# A minibinder against flagellar assembly factor FliW

The starting design is a helical minibinder of 64 residues that lays its fourth helix against the target, the bacterial flagellar assembly factor FliW.

Starting design: MTREEAVRFIKRMIGNLREFYRIVKKFSREDLKQVLKEAKELLKETGNQNYGLMIFLVNWVLDQ

Target: MMTSNAIETTRFGSVEFDVQDVVSFRGGLLGFPDAERFIVLQHKEGSPFCWLQSVQLGDLAFLVIDPAHYVPTYAPEMPSEVASELELSEDSARLVYTIVTIPKGDPEGMTLNLAGPLLVNLDNRMAKQVVVEDHRYPIRYKVFEESKQGQPAA

Computed backbone of the complex, before any changes:
Amino acid sequence: MMTSNAIETTRFGSVEFDVQDVVSFRGGLLGFPDAERFIVLQHKEGSPFCWLQSVQLGDLAFLVIDPAHYVPTYAPEMPSEVASELELSEDSARLVYTIVTIPKGDPEGMTLNLAGPLLVNLDNRMAKQVVVEDHRYPIRYKVFEESKQGQPAA
Amino acid sequence: MTREEAVRFIKRMIGNLREFYRIVKKFSREDLKQVLKEAKELLKETGNQNYGLMIFLVNWVLDQ
Repeated sequence: MMTSNAIETTRFGSVEFDVQDVVSFRGGLLGFPDAERFIVLQHKEGSPFCWLQSVQLGDLAFLVIDPAHYVPTYAPEMPSEVASELELSEDSARLVYTIVTIPKGDPEGMTLNLAGPLLVNLDNRMAKQVVVEDHRYPIRYKVFEESKQGQPAA
Repeated sequence: MTREEAVRFIKRMIGNLREFYRIVKKFSREDLKQVLKEAKELLKETGNQNYGLMIFLVNWVLDQ
């Protein structure tokens, strides 16, 4: 059988997927170099959060969100080598995700990894985790405490 | 709670998500579902992504 497109996952049970929906990460993710193939699952209906679920390792998934939702000035410099590797042009459809970490039992302490964004070319579904060395963009950006930093009164 | 009460609560709490979370932890499931419904509508109507954080928090409470 050449067309089995399902994986047993810890969080979602058996998940069927179309091979065309797979996002392929060049070199995997930091700390998970062998985890290269993922699908994106909506967290909940209406939620801006998504799960990046490995289709290779059913117990591996990352909560992610587009950081522009909460850091509207987020504009890290992306190396030209990454753009070439992902075949990005000025007209390419693209997404940026950041990994969300939630301290156990403490959603108020959630953080975004602004130093390690995930850049996705939506046209070909190639992706890469980019390392950003910019003091404005920490690994543990606290959404609830830092959302007002550097902004006028709302 | 009524729809109008939920909307008023959500709008009052949008600037203080920590207090929002502390309060909704004590809500019944029925009230949580009402708040969730209205937060989704407010996000769609306004695009204010702090309603997205409210949606996340209410779902977190519902899943506990």

On binder helix 4, Leu53, Phe56, Leu57 and Trp60 meet a largely nonpolar FliW surface that includes Phe49, Ile102, Pro107 and Phe144. Helix 2 lies against FliW Pro107, Glu108 and Phe144, while helix 3 reaches the target loop around Glu45. The structures and binding effects described here may be plausible, but all are predictions and none has been measured.

Each design is compared with the baseline, the best design up to that point. Mutations always refer to the binder.

## The two ends of helix 4

Q: What does Trp60His do?

A: Computed binding goes down sharply. Trp60 rests against FliW Ile102, Gly105 and Pro107, and with histidine the binder cannot be placed reliably. The smaller, more polar ring probably covers this loop poorly.

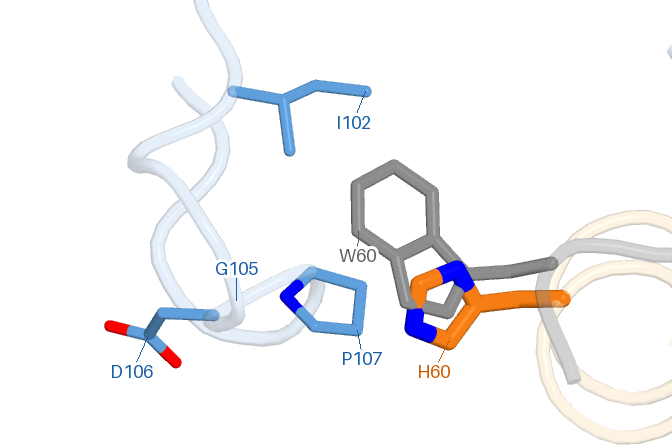
Trp60His near FliW Ile102, Gly105 and Pro107, with the old side chain gray, the new one orange and target residues blue. The close-ups each come from a single predicted structure, whose polar contacts are dashed; the discussion ignores those that don't recur across predictions.

Q: How does Trp60Val fare together with Asn59His?

A: The pair lowers computed binding and leaves the complex uncertain. Valine is nonpolar but lacks tryptophan's reach. Asn59 also had a contact, with FliW Lys44, so either mutation could be responsible.

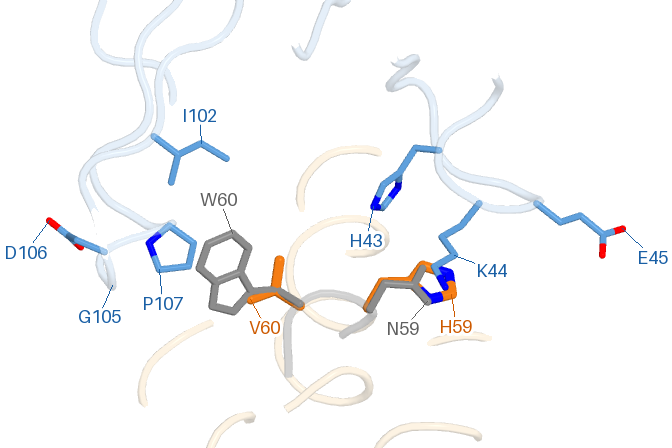
Trp60Val and Asn59His near FliW Lys44, Ile102 and Pro107.

Q: What follows from Gln49Glu, at the other end of the helix?

A: Computed binding holds about level. Glutamate, similar in shape to glutamine, keeps the packing against FliW His69 and Tyr70 and the backbone hydrogen bond to Tyr70. An added hydrogen bond to His69 brings no evident benefit, and Gln49 stays.

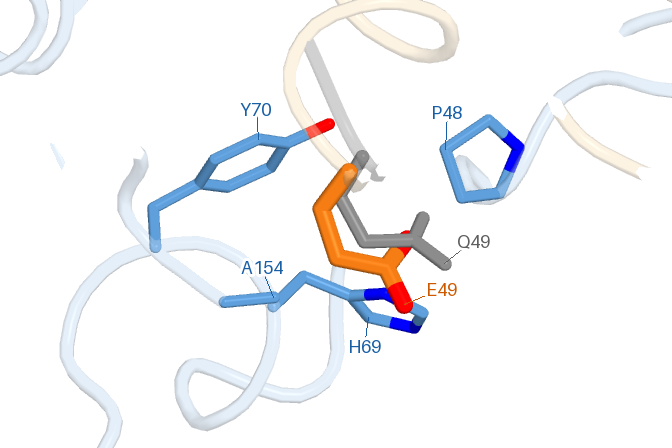
Gln49Glu beside FliW Pro48, His69 and Tyr70.

## Facing the FliW loops

Q: What happens with Tyr21Val on helix 2?

A: Computed binding goes down. The tyrosine lies against FliW Pro107 and Glu108, and aromatic rings often stack well on proline. Valine may be too short to substitute, although there is no dependable structure to check.

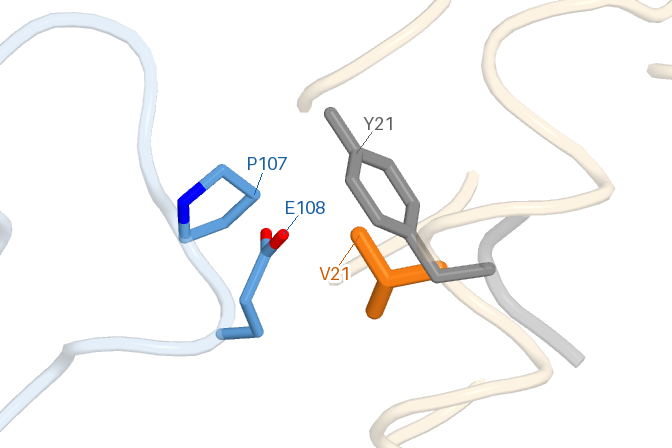
Tyr21Val beside FliW Pro107 and Glu108.

Q: What is the effect of combining Phe56Val with Asn59Glu?

A: There is a large drop in computed binding, with no clear placement of the binder. Phe56 nestles among FliW His43, Phe49, Leu63, Ile102 and Met110, a pocket that valine would probably underfill. The change at position 59, beside FliW Lys44, may also contribute.

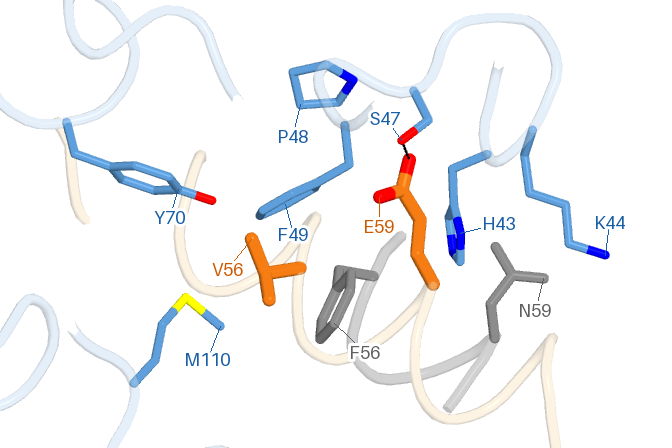
Phe56Val and Asn59Glu near FliW His43, Lys44, Phe49 and Met110.

Q: How does Asp63Glu compare with the baseline?

A: It sends computed binding down. Asp63 forms a salt bridge with FliW Lys44. Glutamate keeps the charge, so its extra length and flexibility may be the cost, but the modelled complex is too uncertain to tell.

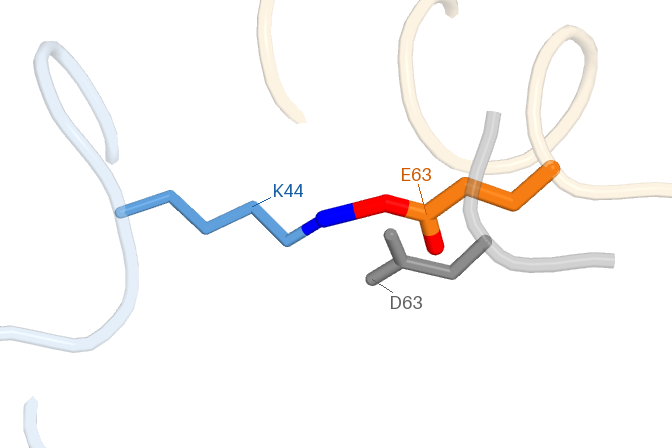
Asp63Glu beside FliW Lys44.

## In and around the nonpolar patch

Q: What comes of Asn50Ser?

A: Computed binding falls, and the binder's position becomes unclear. Asn50 only grazes FliW Tyr70, so its target contacts do not explain the loss.

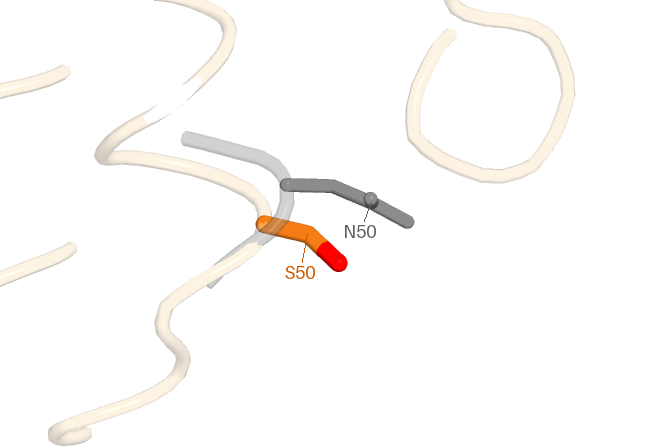
Asn50Ser, with no target residue near enough to draw.

Q: What does Lys33Arg do on helix 3?

A: Computed binding goes up, and Arg33 joins the baseline. Neither side chain makes a lasting contact with the target. Binder Lys40 gains packing against FliW Gly46, so the effect may be indirect.

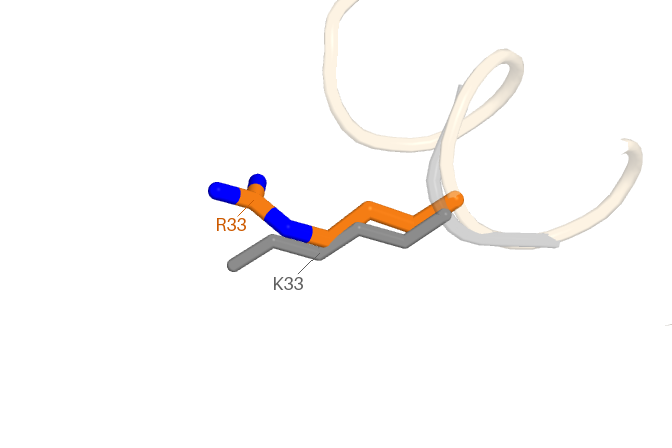
Lys33Arg, with no target residue within drawing range.

Q: How does Leu53Ala fare?

A: Computed binding drops steeply, and no trustworthy complex emerges. Leu53 touches FliW Phe49, Tyr70, Val143 and Phe144. Alanine's lone methyl group would likely leave a gap among these side chains.

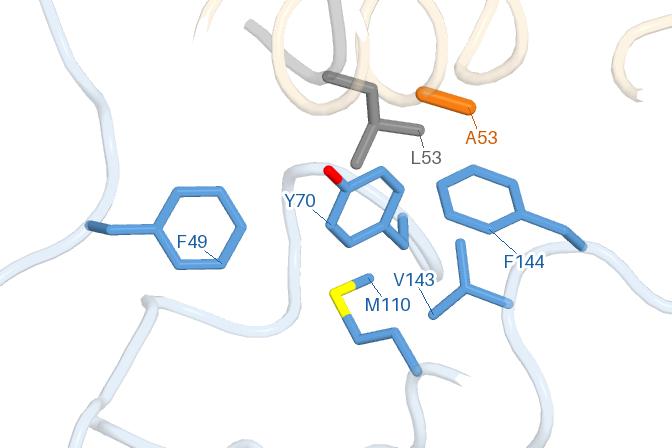
Leu53Ala among FliW Phe49, Tyr70, Val143 and Phe144.

Q: What happens when Leu17Lys accompanies Asn59Glu?

A: Together they bring computed binding down. Glu59 forms a salt bridge with FliW Lys44, and Lys17 still touches FliW Phe144, but the binder shifts. Its Phe56 gains contact with target Pro107, while its Lys40 loses a hydrogen bond to target Glu45 and packing against Gly46, and its Ile55 leaves target Ser47. Placing a charge against a nonpolar ring may be unfavorable, though neither mutation is tested alone.

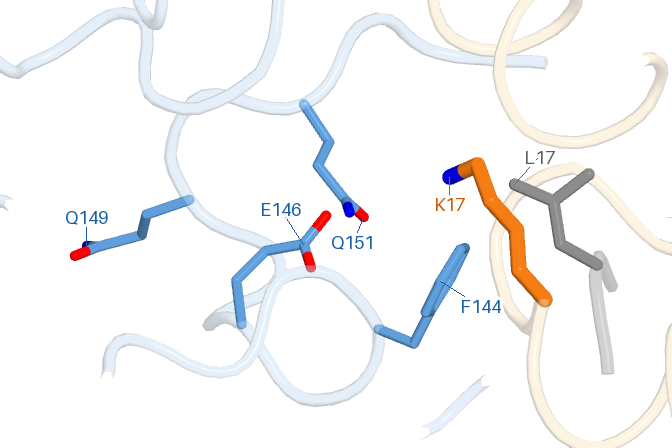
Leu17Lys near FliW Phe144, Glu146 and Gln149.

Q: What is the result of Asn50Thr?

A: Computed binding goes down. Faint contacts with FliW Tyr70 and Gly150 give way to an equally faint one with Gln151, which explains little. Since serine also loses ground, asparagine may help shape this part of the binder.

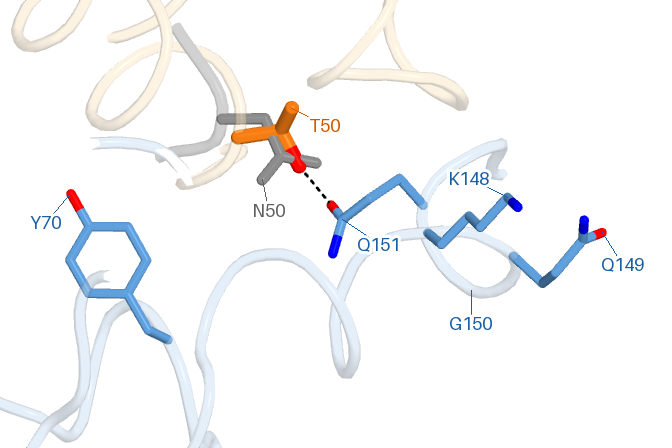
Asn50Thr near FliW Tyr70, Gly150 and Gln151.

## The Glu45 loop and the neighboring pocket

Q: What does Lys40Arg do?

A: It raises computed binding and is carried forward. In the baseline, Lys40 hydrogen bonds to the backbone of FliW Glu45 and touches Gly46. Arginine keeps both contacts, packs against Glu45 and restores a salt bridge to it that the starting design had. Its longer side chain and broad charged tip may engage backbone and carboxylate together more easily.

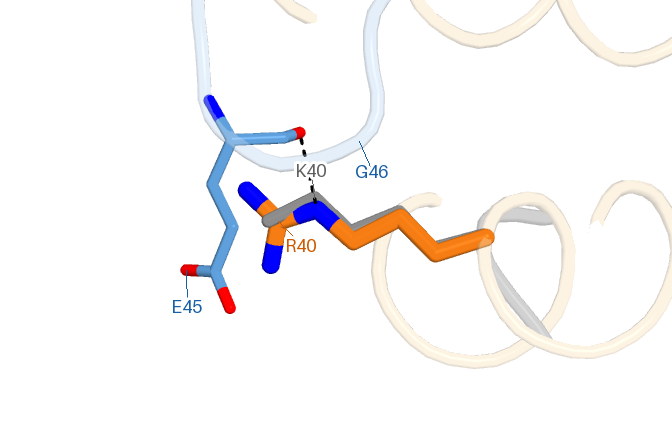
Lys40Arg beside FliW Glu45 and Gly46.

Q: What follows from Phe56Ala?

A: Computed binding goes far down, leaving no reliable arrangement of the two proteins. This time the ring that touches FliW Phe49, Ile102 and their neighbors is removed with no other change, supporting the idea that the pocket needs a large nonpolar occupant.

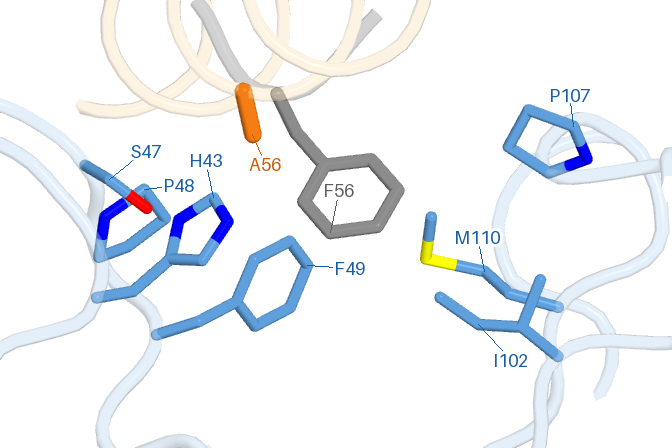
Phe56Ala among FliW His43, Phe49, Ile102 and Met110.

Q: How do Val24Ile and Arg40Ile fare together?

A: Computed binding goes up, and both enter the baseline. Ile40 gives up all of arginine's contacts with FliW Glu45 and keeps only the packing against Gly46. Position 24 has no consistent target contact before or after. The contacts do not explain the gain, which could come from either mutation, perhaps through better packing within the binder.

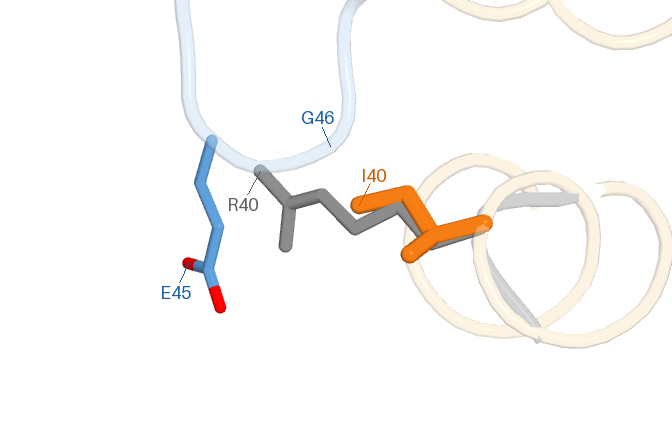
Arg40Ile beside FliW Glu45 and Gly46.

Q: What is the effect of Leu53Met?

A: Computed binding declines. Methionine keeps contact with FliW Phe49, Tyr70 and Phe144 but trades Val143 for Met110. Binder Arg18 gains a hydrogen bond to the backbone of target Phe144, binder Arg22 meets target Glu108, and binder Ile40 moves from target Gly46 to Glu45. Branched leucine apparently fits better than the more flexible methionine.

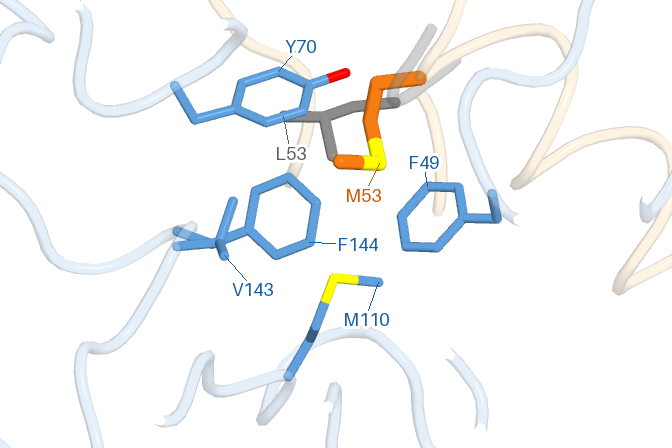
Leu53Met among FliW Phe49, Tyr70, Met110, Val143 and Phe144.

Q: What comes of pairing Gly15Asp with Ile40Lys?

A: A steep fall in computed binding follows, even though Lys40 recovers the hydrogen bond and salt bridge to FliW Glu45. Position 15 lies in a binder loop and holds no target contact in either form. Earlier baselines tolerate Lys40, so suspicion falls on losing glycine, which allows unusual backbone angles, but that mutation is not isolated.

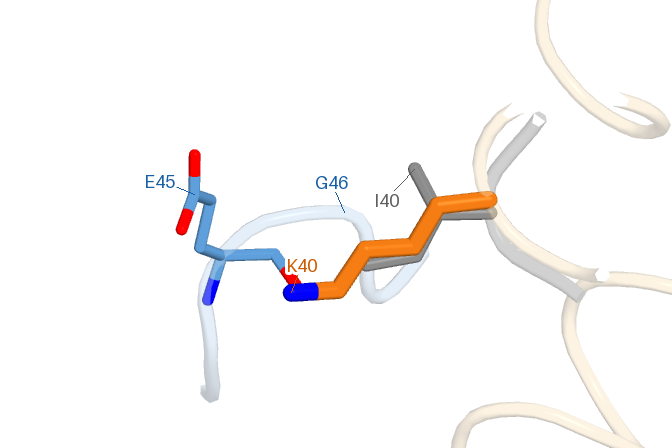
Ile40Lys beside FliW Glu45 and Gly46.

## Along the face of helix 4

Q: What happens with Leu57Phe?

A: Computed binding goes down sharply. Phenylalanine still touches FliW Pro107 and Phe144, but binder Leu53 loses target Val143 and binder Phe56 loses target Leu63. Binder Ile40 moves from target Gly46 to Glu45, binder Leu43 meets Gly46, and the binder's own Lys44 forms a salt bridge with Glu45. The bulkier ring seems to unseat its neighbors.

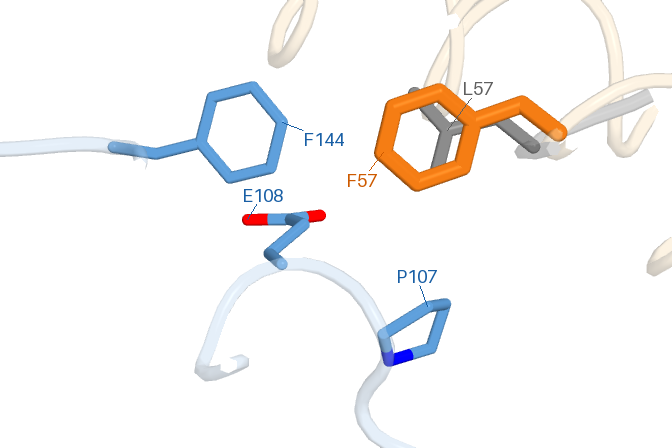
Leu57Phe beside FliW Pro107, Glu108 and Phe144.

Q: How does a design with Gln49Thr and Ile55Tyr compare?

A: Its computed binding is much lower, and its placement is uncertain. Threonine may not reach FliW His69 and Tyr70 as glutamine does, or tyrosine may crowd FliW Gly46 and Ser47, where Ile55 sits. The two effects cannot be separated.

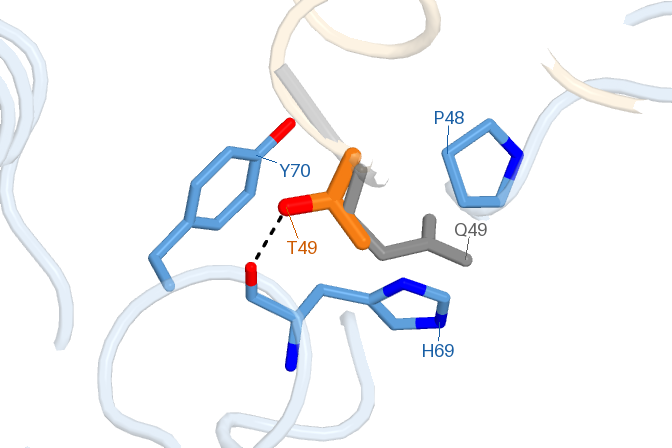
Gln49Thr near FliW Pro48, His69 and Tyr70.

Q: What do Asn50Tyr and Leu57Asn do together?

A: They drive computed binding far down, with no dependable complex. Asparagine puts a polar amide where leucine met FliW Pro107 and Phe144, while tyrosine adds bulk where Asn50 only brushed FliW Tyr70. Either could be costly.

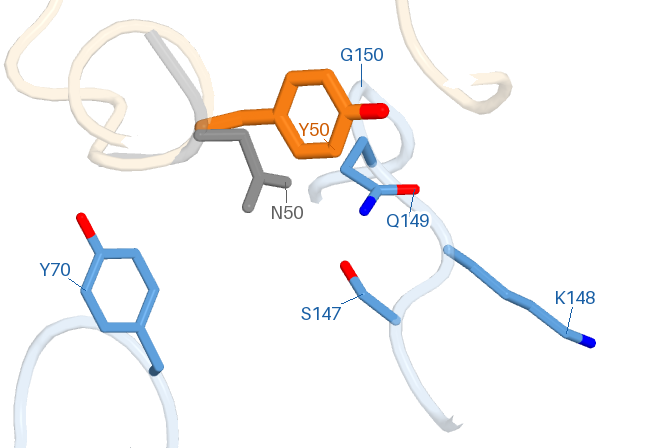
Asn50Tyr, laid onto the earlier design's pose, near FliW Tyr70, Lys148 and Gly150.

## The whole interface

The best design is the baseline reached with Val24Ile and Arg40Ile. Relative to the start it carries Val24Ile, Lys33Arg and Lys40Ile. Its computed binding is far higher, and its interface is predicted with confidence.

Final design: MTREEAVRFIKRMIGNLREFYRIIKKFSREDLRQVLKEAIELLKETGNQNYGLMIFLVNWVLDQ

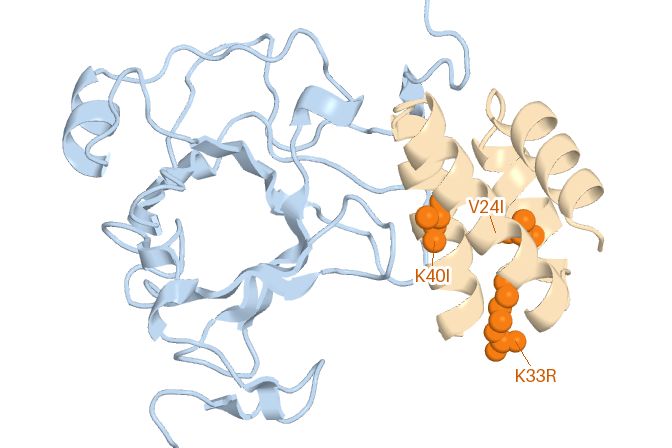
The final complex, with FliW pale blue, the binder pale orange and the changed side chains Ile24, Arg33 and Ile40 as orange spheres.

The predictions favor a closely fitted nonpolar face on binder helix 4: leucines at 53 and 57, phenylalanine at 56 and tryptophan at 60. Around it they favor Tyr21 against FliW Pro107, Asp63 opposite FliW Lys44, and asparagine at 50, while position 49 accepts glutamine or glutamate.

The predicted gains come from outside this face, with Arg33 and the pair Ile24 and Ile40, so a salt bridge to FliW Glu45 appears dispensable. The predictions argue against shrinking binder residues 21, 53, 56 or 60, lengthening 53 or 63, or enlarging 57. On weaker evidence from paired mutations, they also favor keeping Gly15, Leu17 and Ile55.